# Mutating a minibinder against the Omegavirus head-to-tail stopper

The site on the Omegavirus head-to-tail stopper posed a problem of mixed chemistry. Aromatic and aliphatic side chains lay among arginines and polar groups, so a binder had to cover nonpolar surface without stranding hydrogen-bonding partners.

Target sequence: MSATTKTADKLTIGDVVLHYGMRLVIDQPIAVRDGKTAGAVYSTRARIANWDELVAEAGDDVASRVGNSVAAFVVNSARAAMHRGQDAEPRWTVQGNHRATYRIEA

Starting binder, 80 residues: MSLYEKVLEALKEGKEKELFEELVEEGQNPENEFEAEQAVLHFNIIQKKGLSLKQAEKLLKKAEENPEEYSKDPEELLKE

Predicted complex (target, then binder):
Amino acid sequence: MSATTKTADKLTIGDVVLHYGMRLVIDQPIAVRDGKTAGAVYSTRARIANWDELVAEAGDDVASRVGNSVAAFVVNSARAAMHRGQDAEPRWTVQGNHRATYRIEA
Amino acid sequence: MSLYEKVLEALKEGKEKELFEELVEEGQNPENEFEAEQAVLHFNIIQKKGLSLKQAEKLLKKAEENPEEYSKDPEELLKE
Repeated sequence: MSATTKTADKLTIGDVVLHYGMRLVIDQPIAVRDGKTAGAVYSTRARIANWDELVAEAGDDVASRVGNSVAAFVVNSARAAMHRGQDAEPRWTVQGNHRATYRIEA
Repeated sequence: MSLYEKVLEALKEGKEKELFEELVEEGQNPENEFEAEQAVLHFNIIQKKGLSLKQAEKLLKKAEENPEEYSKDPEELLKE
């Protein structure tokens, strides 16, 4: 059950990041930019592998449910990105510096 | 006003539902997706753990000061 952890600078293609109910598959190169005070910031647009689970969890109130539903937030945001043509499939940004830690599915 | 400051203001005023609706809307804007995500995650943890306003303010200020350092797991901030 327990996942390993990596800092952002150690993420690689093939890693599956466990993030608040999302399983995020890193399948694109990780970009690096100057974050000024934060130092190098690592960023990639990961695929939401468990999309159907999140849609089901959000239910039929995706647009109307408020409060504690992270699934509703994610589904609304990822759908908006697909609608505006940013992504061809459900994706989410994994972003952080060398001090940000991520739980990685084994 | 940062989204972290909006979270704190909403907690002080008891406007949590309005806050979440705003954060969902902000998360649909690509320029704000990251900050909106972080605000939602911190808000969720504050409510899940039942943090006091003082504890919530401390958590939100830490996150705002170092967003890239705490971008993925607000629970790690609670461990100290």

All structures and binding effects here were computed, and none was measured. The starting binder met the target through helices 2 and 3 and the loop leading into helix 5. Each mutant was built on, and compared with, the best design so far, called the current lead.

## 1. E33Q/H42T

With E33Q/H42T introduced, the predicted verdict for binding was impairment. Binder E33 had formed a salt bridge with target R45 and rested against W92. The neutral glutamine gave up both, though it still touched R45 and hydrogen-bonded to target Q86. Helix 2 also lost contacts with target N76 and S77. Binder position 42 made no lasting contact in either form.

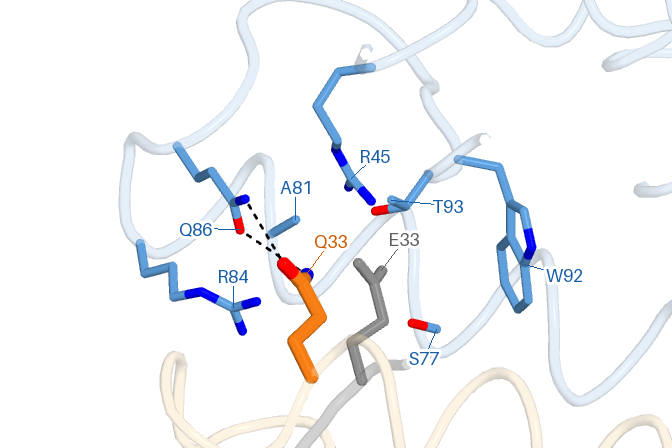
E33Q near target R45, Q86 and W92, with the old side chain gray, the new one orange and target residues blue. The close-ups each come from a single predicted structure, whose polar contacts are dashed; the description keeps to bonds found in a majority of the models.

## 2. Q28A/V40F

Introduced into the binder, Q28A/V40F gave a severely compromised predicted affinity. Binder Q28 had lain against target N76 and A80, and binder V40 against target F73. The mutant could not be placed reliably, so no contacts showed which mutation was responsible.

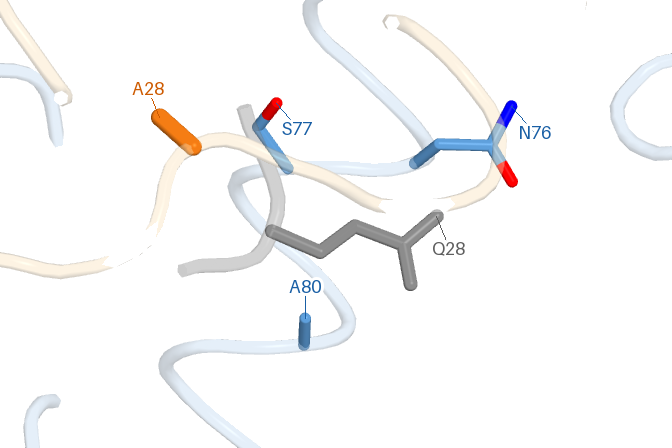
Q28A, overlaid on the earlier pose, near target N76, S77 and A80.

## 3. Q28A/E33Q

Q28A/E33Q left the binder's modelled hold tighter, and this mutant became the current lead. The small A28 nestled against target A80 and R84, while binder E25 gained a salt bridge to R84. Binder Q33 hydrogen-bonded to target R45 and the T93 backbone and kept the W92 contact, plausibly because an amide can both donate and accept. Each mutation had fared badly with another partner, so neither earned sole credit.

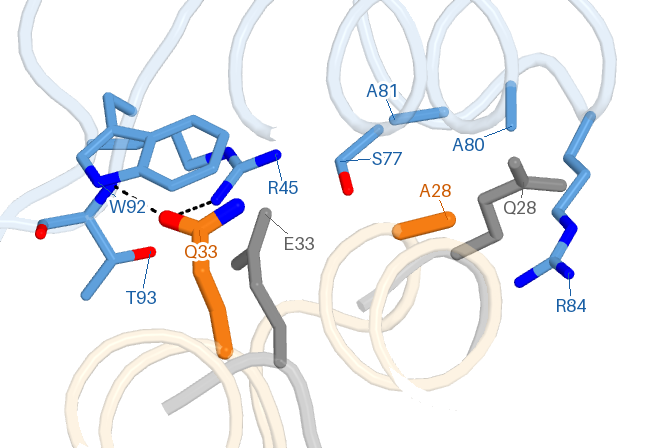
Q28A/E33Q near target R45, A80, R84, W92 and T93.

## 4. N32L/V40F

By the model's reckoning, N32L/V40F was a stronger binder, and it became the current lead. Where valine had reached only target F73, the larger ring of F40 also covered target S69 and V70. This nonpolar coverage probably helped, although L32, which stayed off the target, might have contributed through the binder's fold. F40 and A28 were evidently compatible in this background.

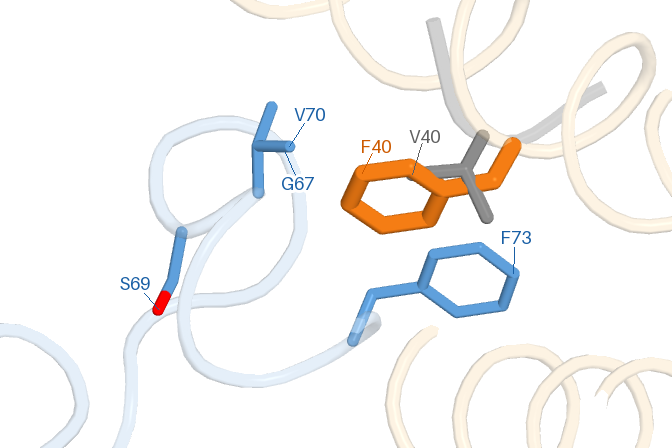
V40F near target S69, V70 and F73.

## 5. F34V/L41Y

F34V/L41Y was predicted to impair binding. The new side chains kept the old partners, V34 touching target Q95 and Y41 touching target Y20, but binder E37 no longer lay against target W92. The bulkier tyrosine added no contact and may have disturbed the seating of helix 3.

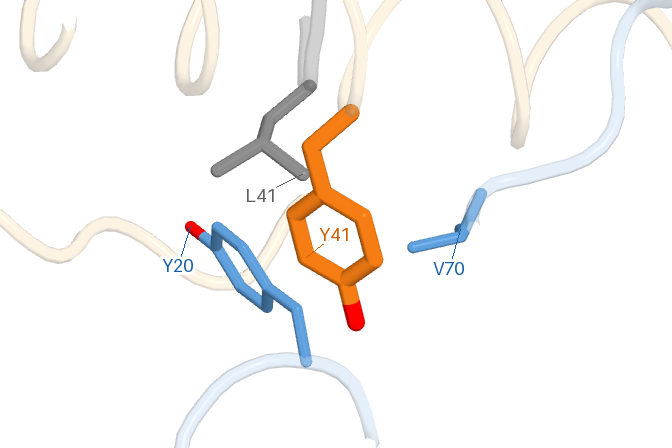
L41Y beside target Y20 and V70.

## 6. Q55K/Y70G

Q55K/Y70G gave a predicted affinity that was essentially conserved, and it was not carried forward. Binder position 55 stayed off the target. Y70 had made no persistent contact, and glycine merely grazed target Q95, G96 and A100. Nearby, binder E68 gained contacts with target G35 and the K36 backbone, without a net benefit.

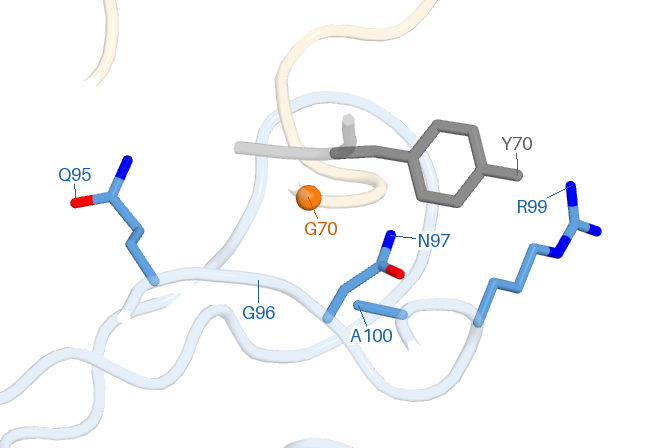
Y70G near target Q95, G96 and A100.

## 7. H42T/Y70G

H42T/Y70G tightened the computed hold, making this mutant the current lead. Binder E68 again reached target G35 and the K36 backbone, suggesting that a flexible glycine let the loop settle differently. Binder A28 also gained target A81. T42 had no regular target partner, so the contacts did not clearly explain why this pairing outperformed Q55K/Y70G.

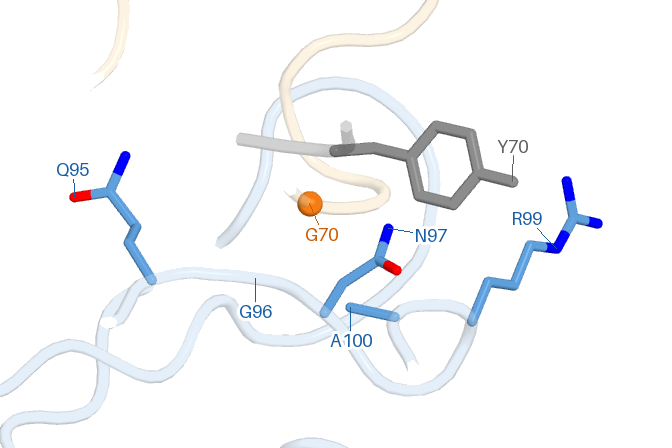
Y70G beside target Q95, G96, N97 and A100.

## 8. V24Q/A36L

The model rated V24Q/A36L a far weaker binder than the current lead and found no dependable placement for it. Binder V24 had sat against target N76, its backbone bonded to S77, while A36 had skimmed target F73. Both replacements were larger, so crowding against this target helix was a possible cause.

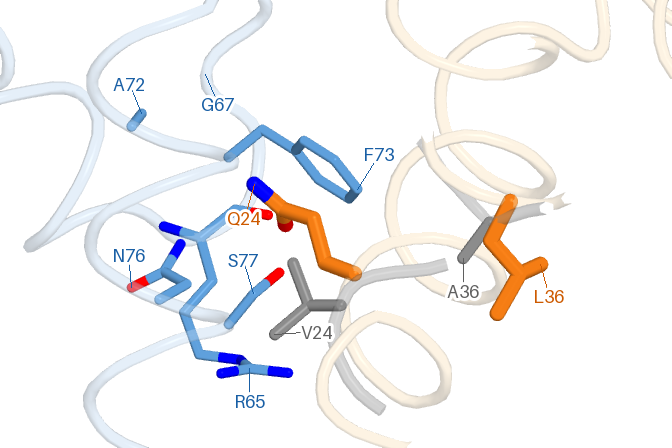
V24Q/A36L near target F73, N76 and S77.

## 9. F20I/S71N

For F20I/S71N, the predicted verdict was impairment. Binder F20 had spanned target V62, N68, A72 and F73, whereas isoleucine retained only N68. Binder N71 lost the serine's hydrogen bond and contact with target Y20. Either loss could have accounted for the result.

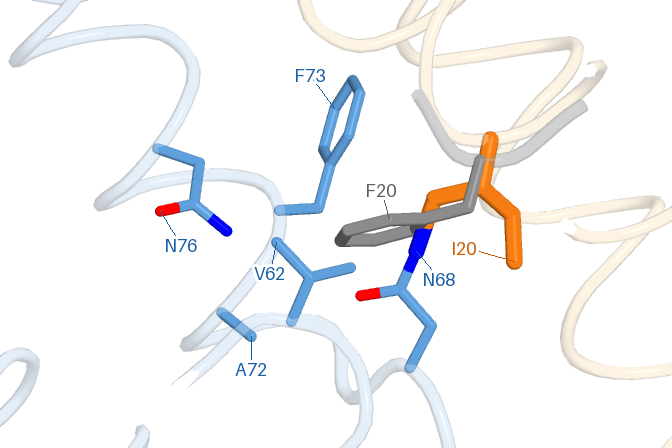
F20I near target V62, N68, A72 and F73.

## 10. A36G/N44D

A36G/N44D gave a greatly compromised predicted affinity. Both binder positions were marginal contacts before and after, 36 with target F73 and 44 with target N68. Elsewhere, binder A28 lost target R84, and binder E37 lost target F73. Glycine may have destabilized helix 3, or aspartate placed a charge unfavorably near target V70, but the direct contacts hardly explained so large a drop.

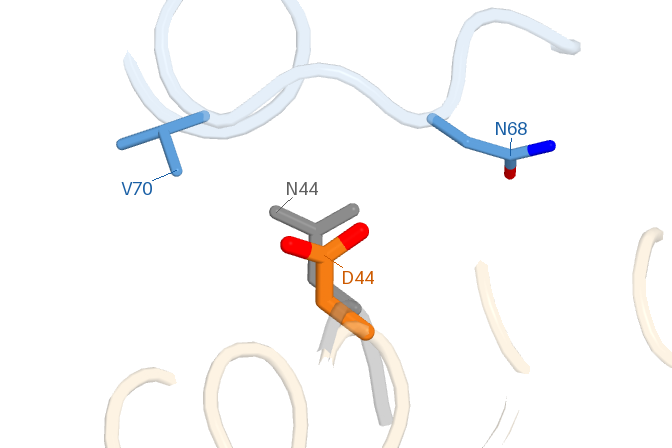
N44D near target N68 and V70.

## 11. E68Q/E69Q

E68Q/E69Q left the modelled hold looser than the current lead's. Binder E68 had hydrogen-bonded to target K36, T37 and N97, whereas Q68 found no stable partner. Binder Q69 lost the salt bridge to target R99 and touched A100 instead. Removing both charges appeared to shift the loop's position on the target.

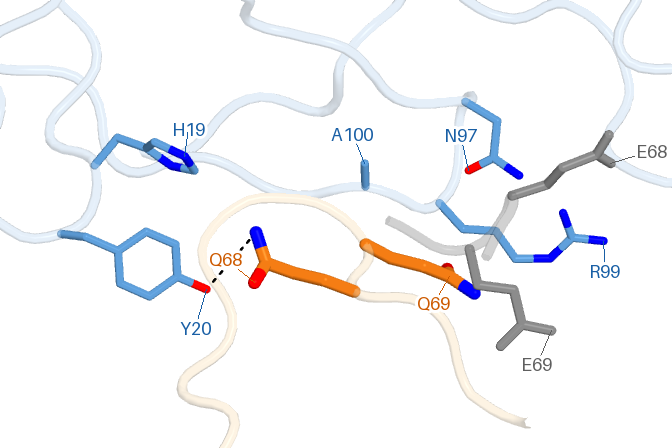
E68Q/E69Q, with the earlier binder overlaid on the new pose, near target N97, R99 and A100.

## 12. E37L/G70A

In the model, E37L/G70A was a much weaker binder, with no trustworthy pose. Binder E37 had hydrogen-bonded to target H19 and W92 while lying against F73. Leucine could not supply those bonds, a likely cost despite the aromatic surroundings. Alanine might also have restricted the binder's loop at position 70.

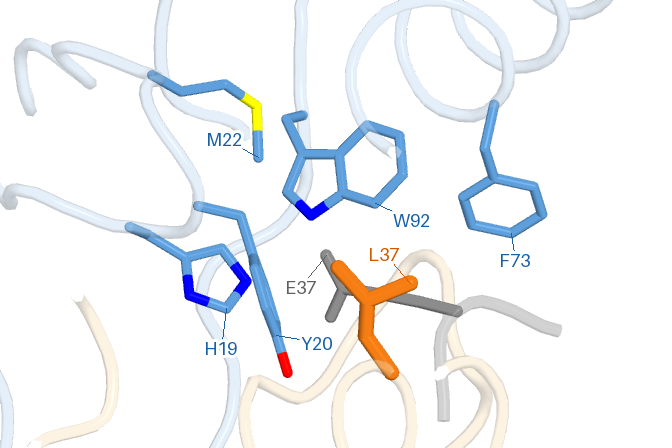
E37L near target H19, F73 and W92.

## 13. Q33P/E80Q

With Q33P/E80Q, the expected effect on binding was severe impairment, and the pose was uncertain. Binder Q33 had bonded to target R45 and T93. Proline lacked its polar side chain and could have distorted the start of helix 3. It was the likelier cause, since the binder's terminal E80 had been outside the interface.

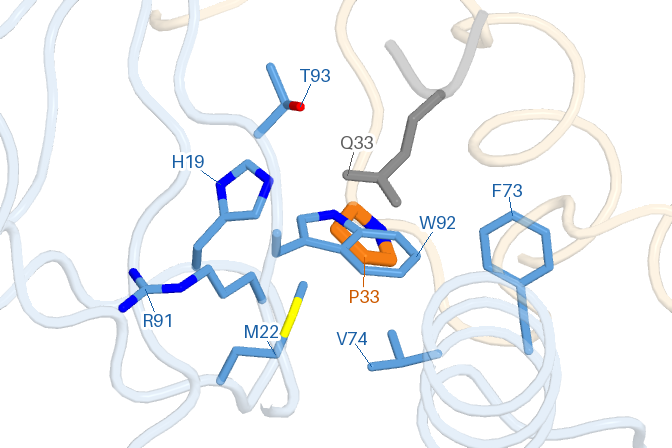
Q33P, overlaid on the earlier pose, near target W92 and T93.

## 14. K17R/F40Y

K17R/F40Y compromised the predicted affinity. Binder K17 had only brushed target A63, while arginine lay against V66. Binder Y40 kept target S69, V70 and F73 and added a hydrogen bond to the S69 backbone. However, binder E68 lost target G35 and K36, so the local gains may have come at the loop's expense.

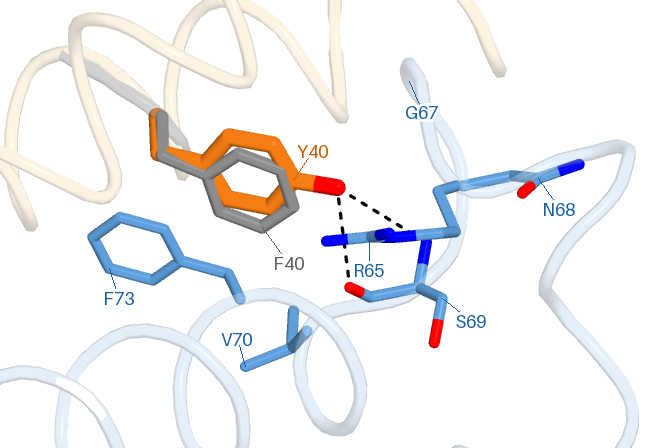
F40Y near target S69, V70 and F73.

## 15. E25N/L41Q

E25N/L41Q loosened the computed hold. Binder N25 replaced the salt bridge to target R84 with a neutral hydrogen bond, presumably a weaker attraction. Binder Q41 still touched target Y20 but offered its ring a more polar surface than leucine had.

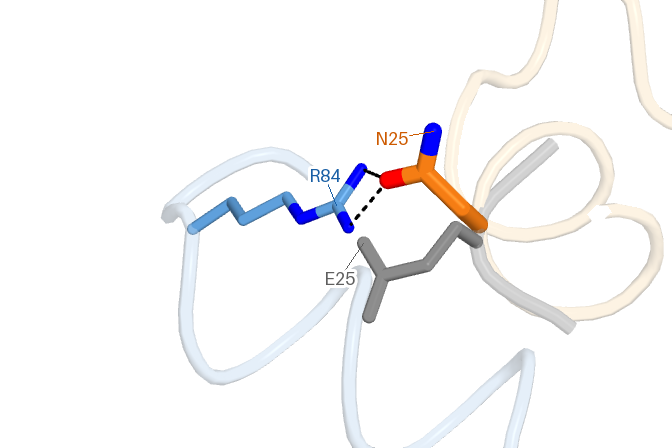
E25N beside target R84.

## 16. S71V/D73L

The S71V/D73L mutant was modelled as a weaker binder than the current lead. Binder S71 and the backbone of D73 had both hydrogen-bonded to target Y20. Those bonds disappeared, although V71 touched target H19 and L73 stayed against Y20. Nonpolar contact apparently did not replace this polar pairing.

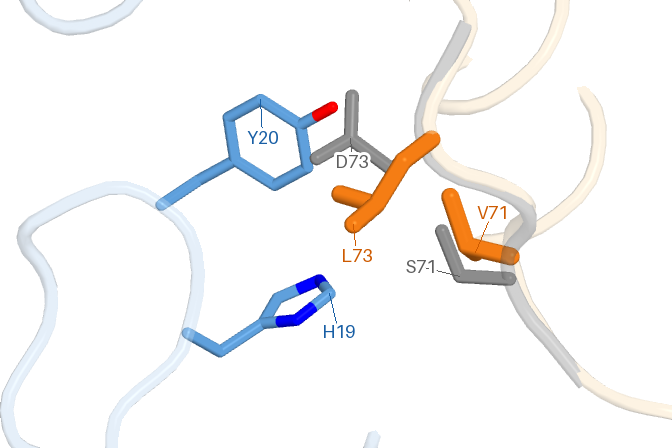
S71V/D73L near target H19 and Y20.

## 17. E25D/F40Y

For E25D/F40Y, the predicted verdict was no appreciable change, and the current lead was retained. The shorter D25 preserved the salt bridge to target R84, and Y40 again bonded to the target S69 backbone. Tyrosine therefore seemed tolerable at position 40, though its extra hydrogen bond brought no overall gain with either partner.

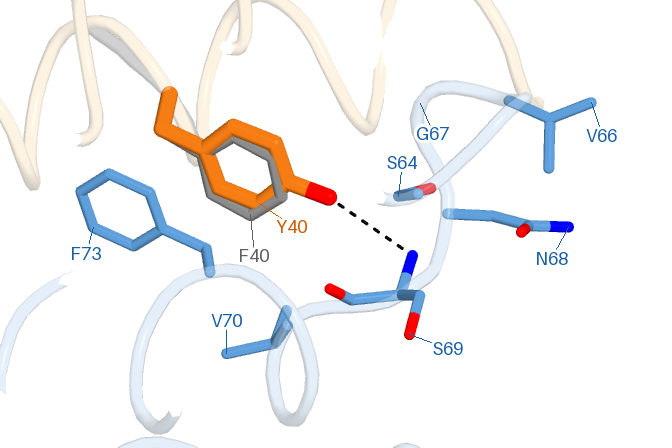
F40Y beside target N68, S69, V70 and F73.

## 18. F20L/E69Q

F20L/E69Q gave a compromised predicted affinity. Binder L20 touched target V66 but abandoned the patch the phenylalanine had covered. Binder Q69 stayed against target R99 without a salt bridge. Both losses echoed earlier mutants, though their effects could not be separated.

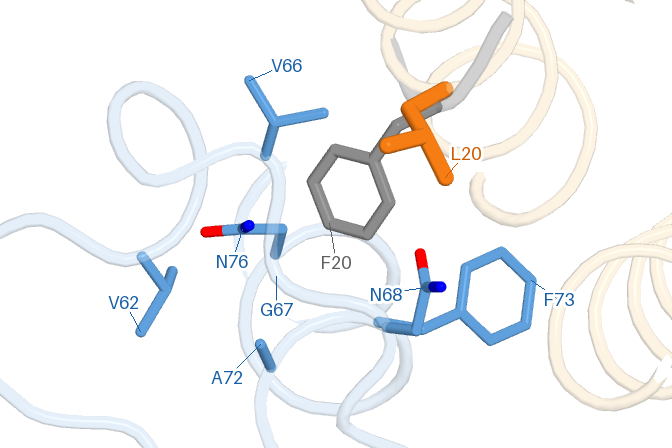
F20L near target V62, V66, A72 and F73.

## 19. E16V/A28I

E16V/A28I left the modelled hold far looser. Binder E16 had only grazed target R65, and valine lost even that. Binder A28 had fitted against target A80, A81 and R84, whereas isoleucine just brushed R84 and Q86. Binder F20 and V24 also lost contacts, suggesting that the branched side chain pushed helix 2 away.

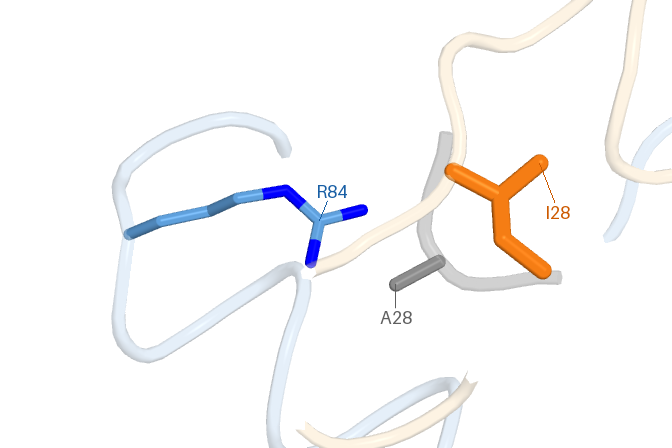
A28I, with the earlier binder overlaid on the new pose, beside target R84.

## What the predictions favored

The best design was the lead from mutant 7, carrying Q28A/N32L/E33Q/V40F/H42T/Y70G. It was predicted to bind far better than the starting binder, with a confidently modelled interface.

Final sequence: MSLYEKVLEALKEGKEKELFEELVEEGANPELQFEAEQAFLTFNIIQKKGLSLKQAEKLLKKAEENPEEGSKDPEELLKE

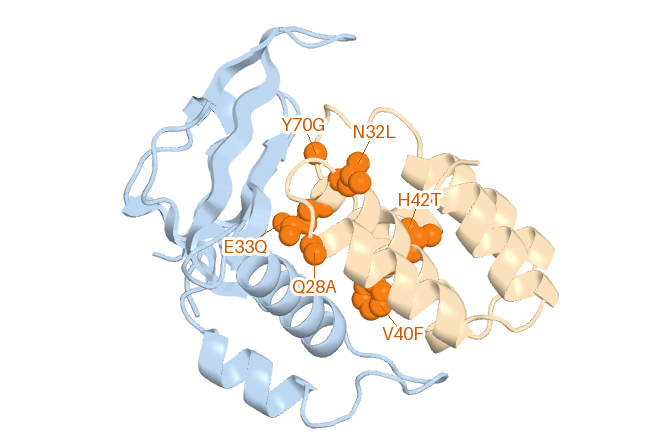
The final complex, with the target pale blue, the binder pale orange and side chains that differ from the start as orange spheres.

Because mutations came in pairs, these preferences remained inferences. Around target F73, the predictions favored aromatic rings at binder positions 20 and 40, with compact V24 and A36 nearby. Target A80 and A81 suited a small alanine at binder position 28, and target Y20 suited leucine at binder position 41.

The polar contacts called for an acid at binder position 25 for target R84, glutamine at 33 for target R45 and T93, and glutamate at 37 for target H19 and W92. In the binder's loop, the predictions favored E68 for target K36, T37 and N97, E69 for target R99, a flexible G70, and S71 and D73 beside target Y20.

They argued against branched bulk at binder position 28, aliphatic replacements at 20, proline at 33 or glycine at 36, neutralizing the acids at 25, 68 and 69, and trading hydrogen-bonding side chains for nonpolar ones.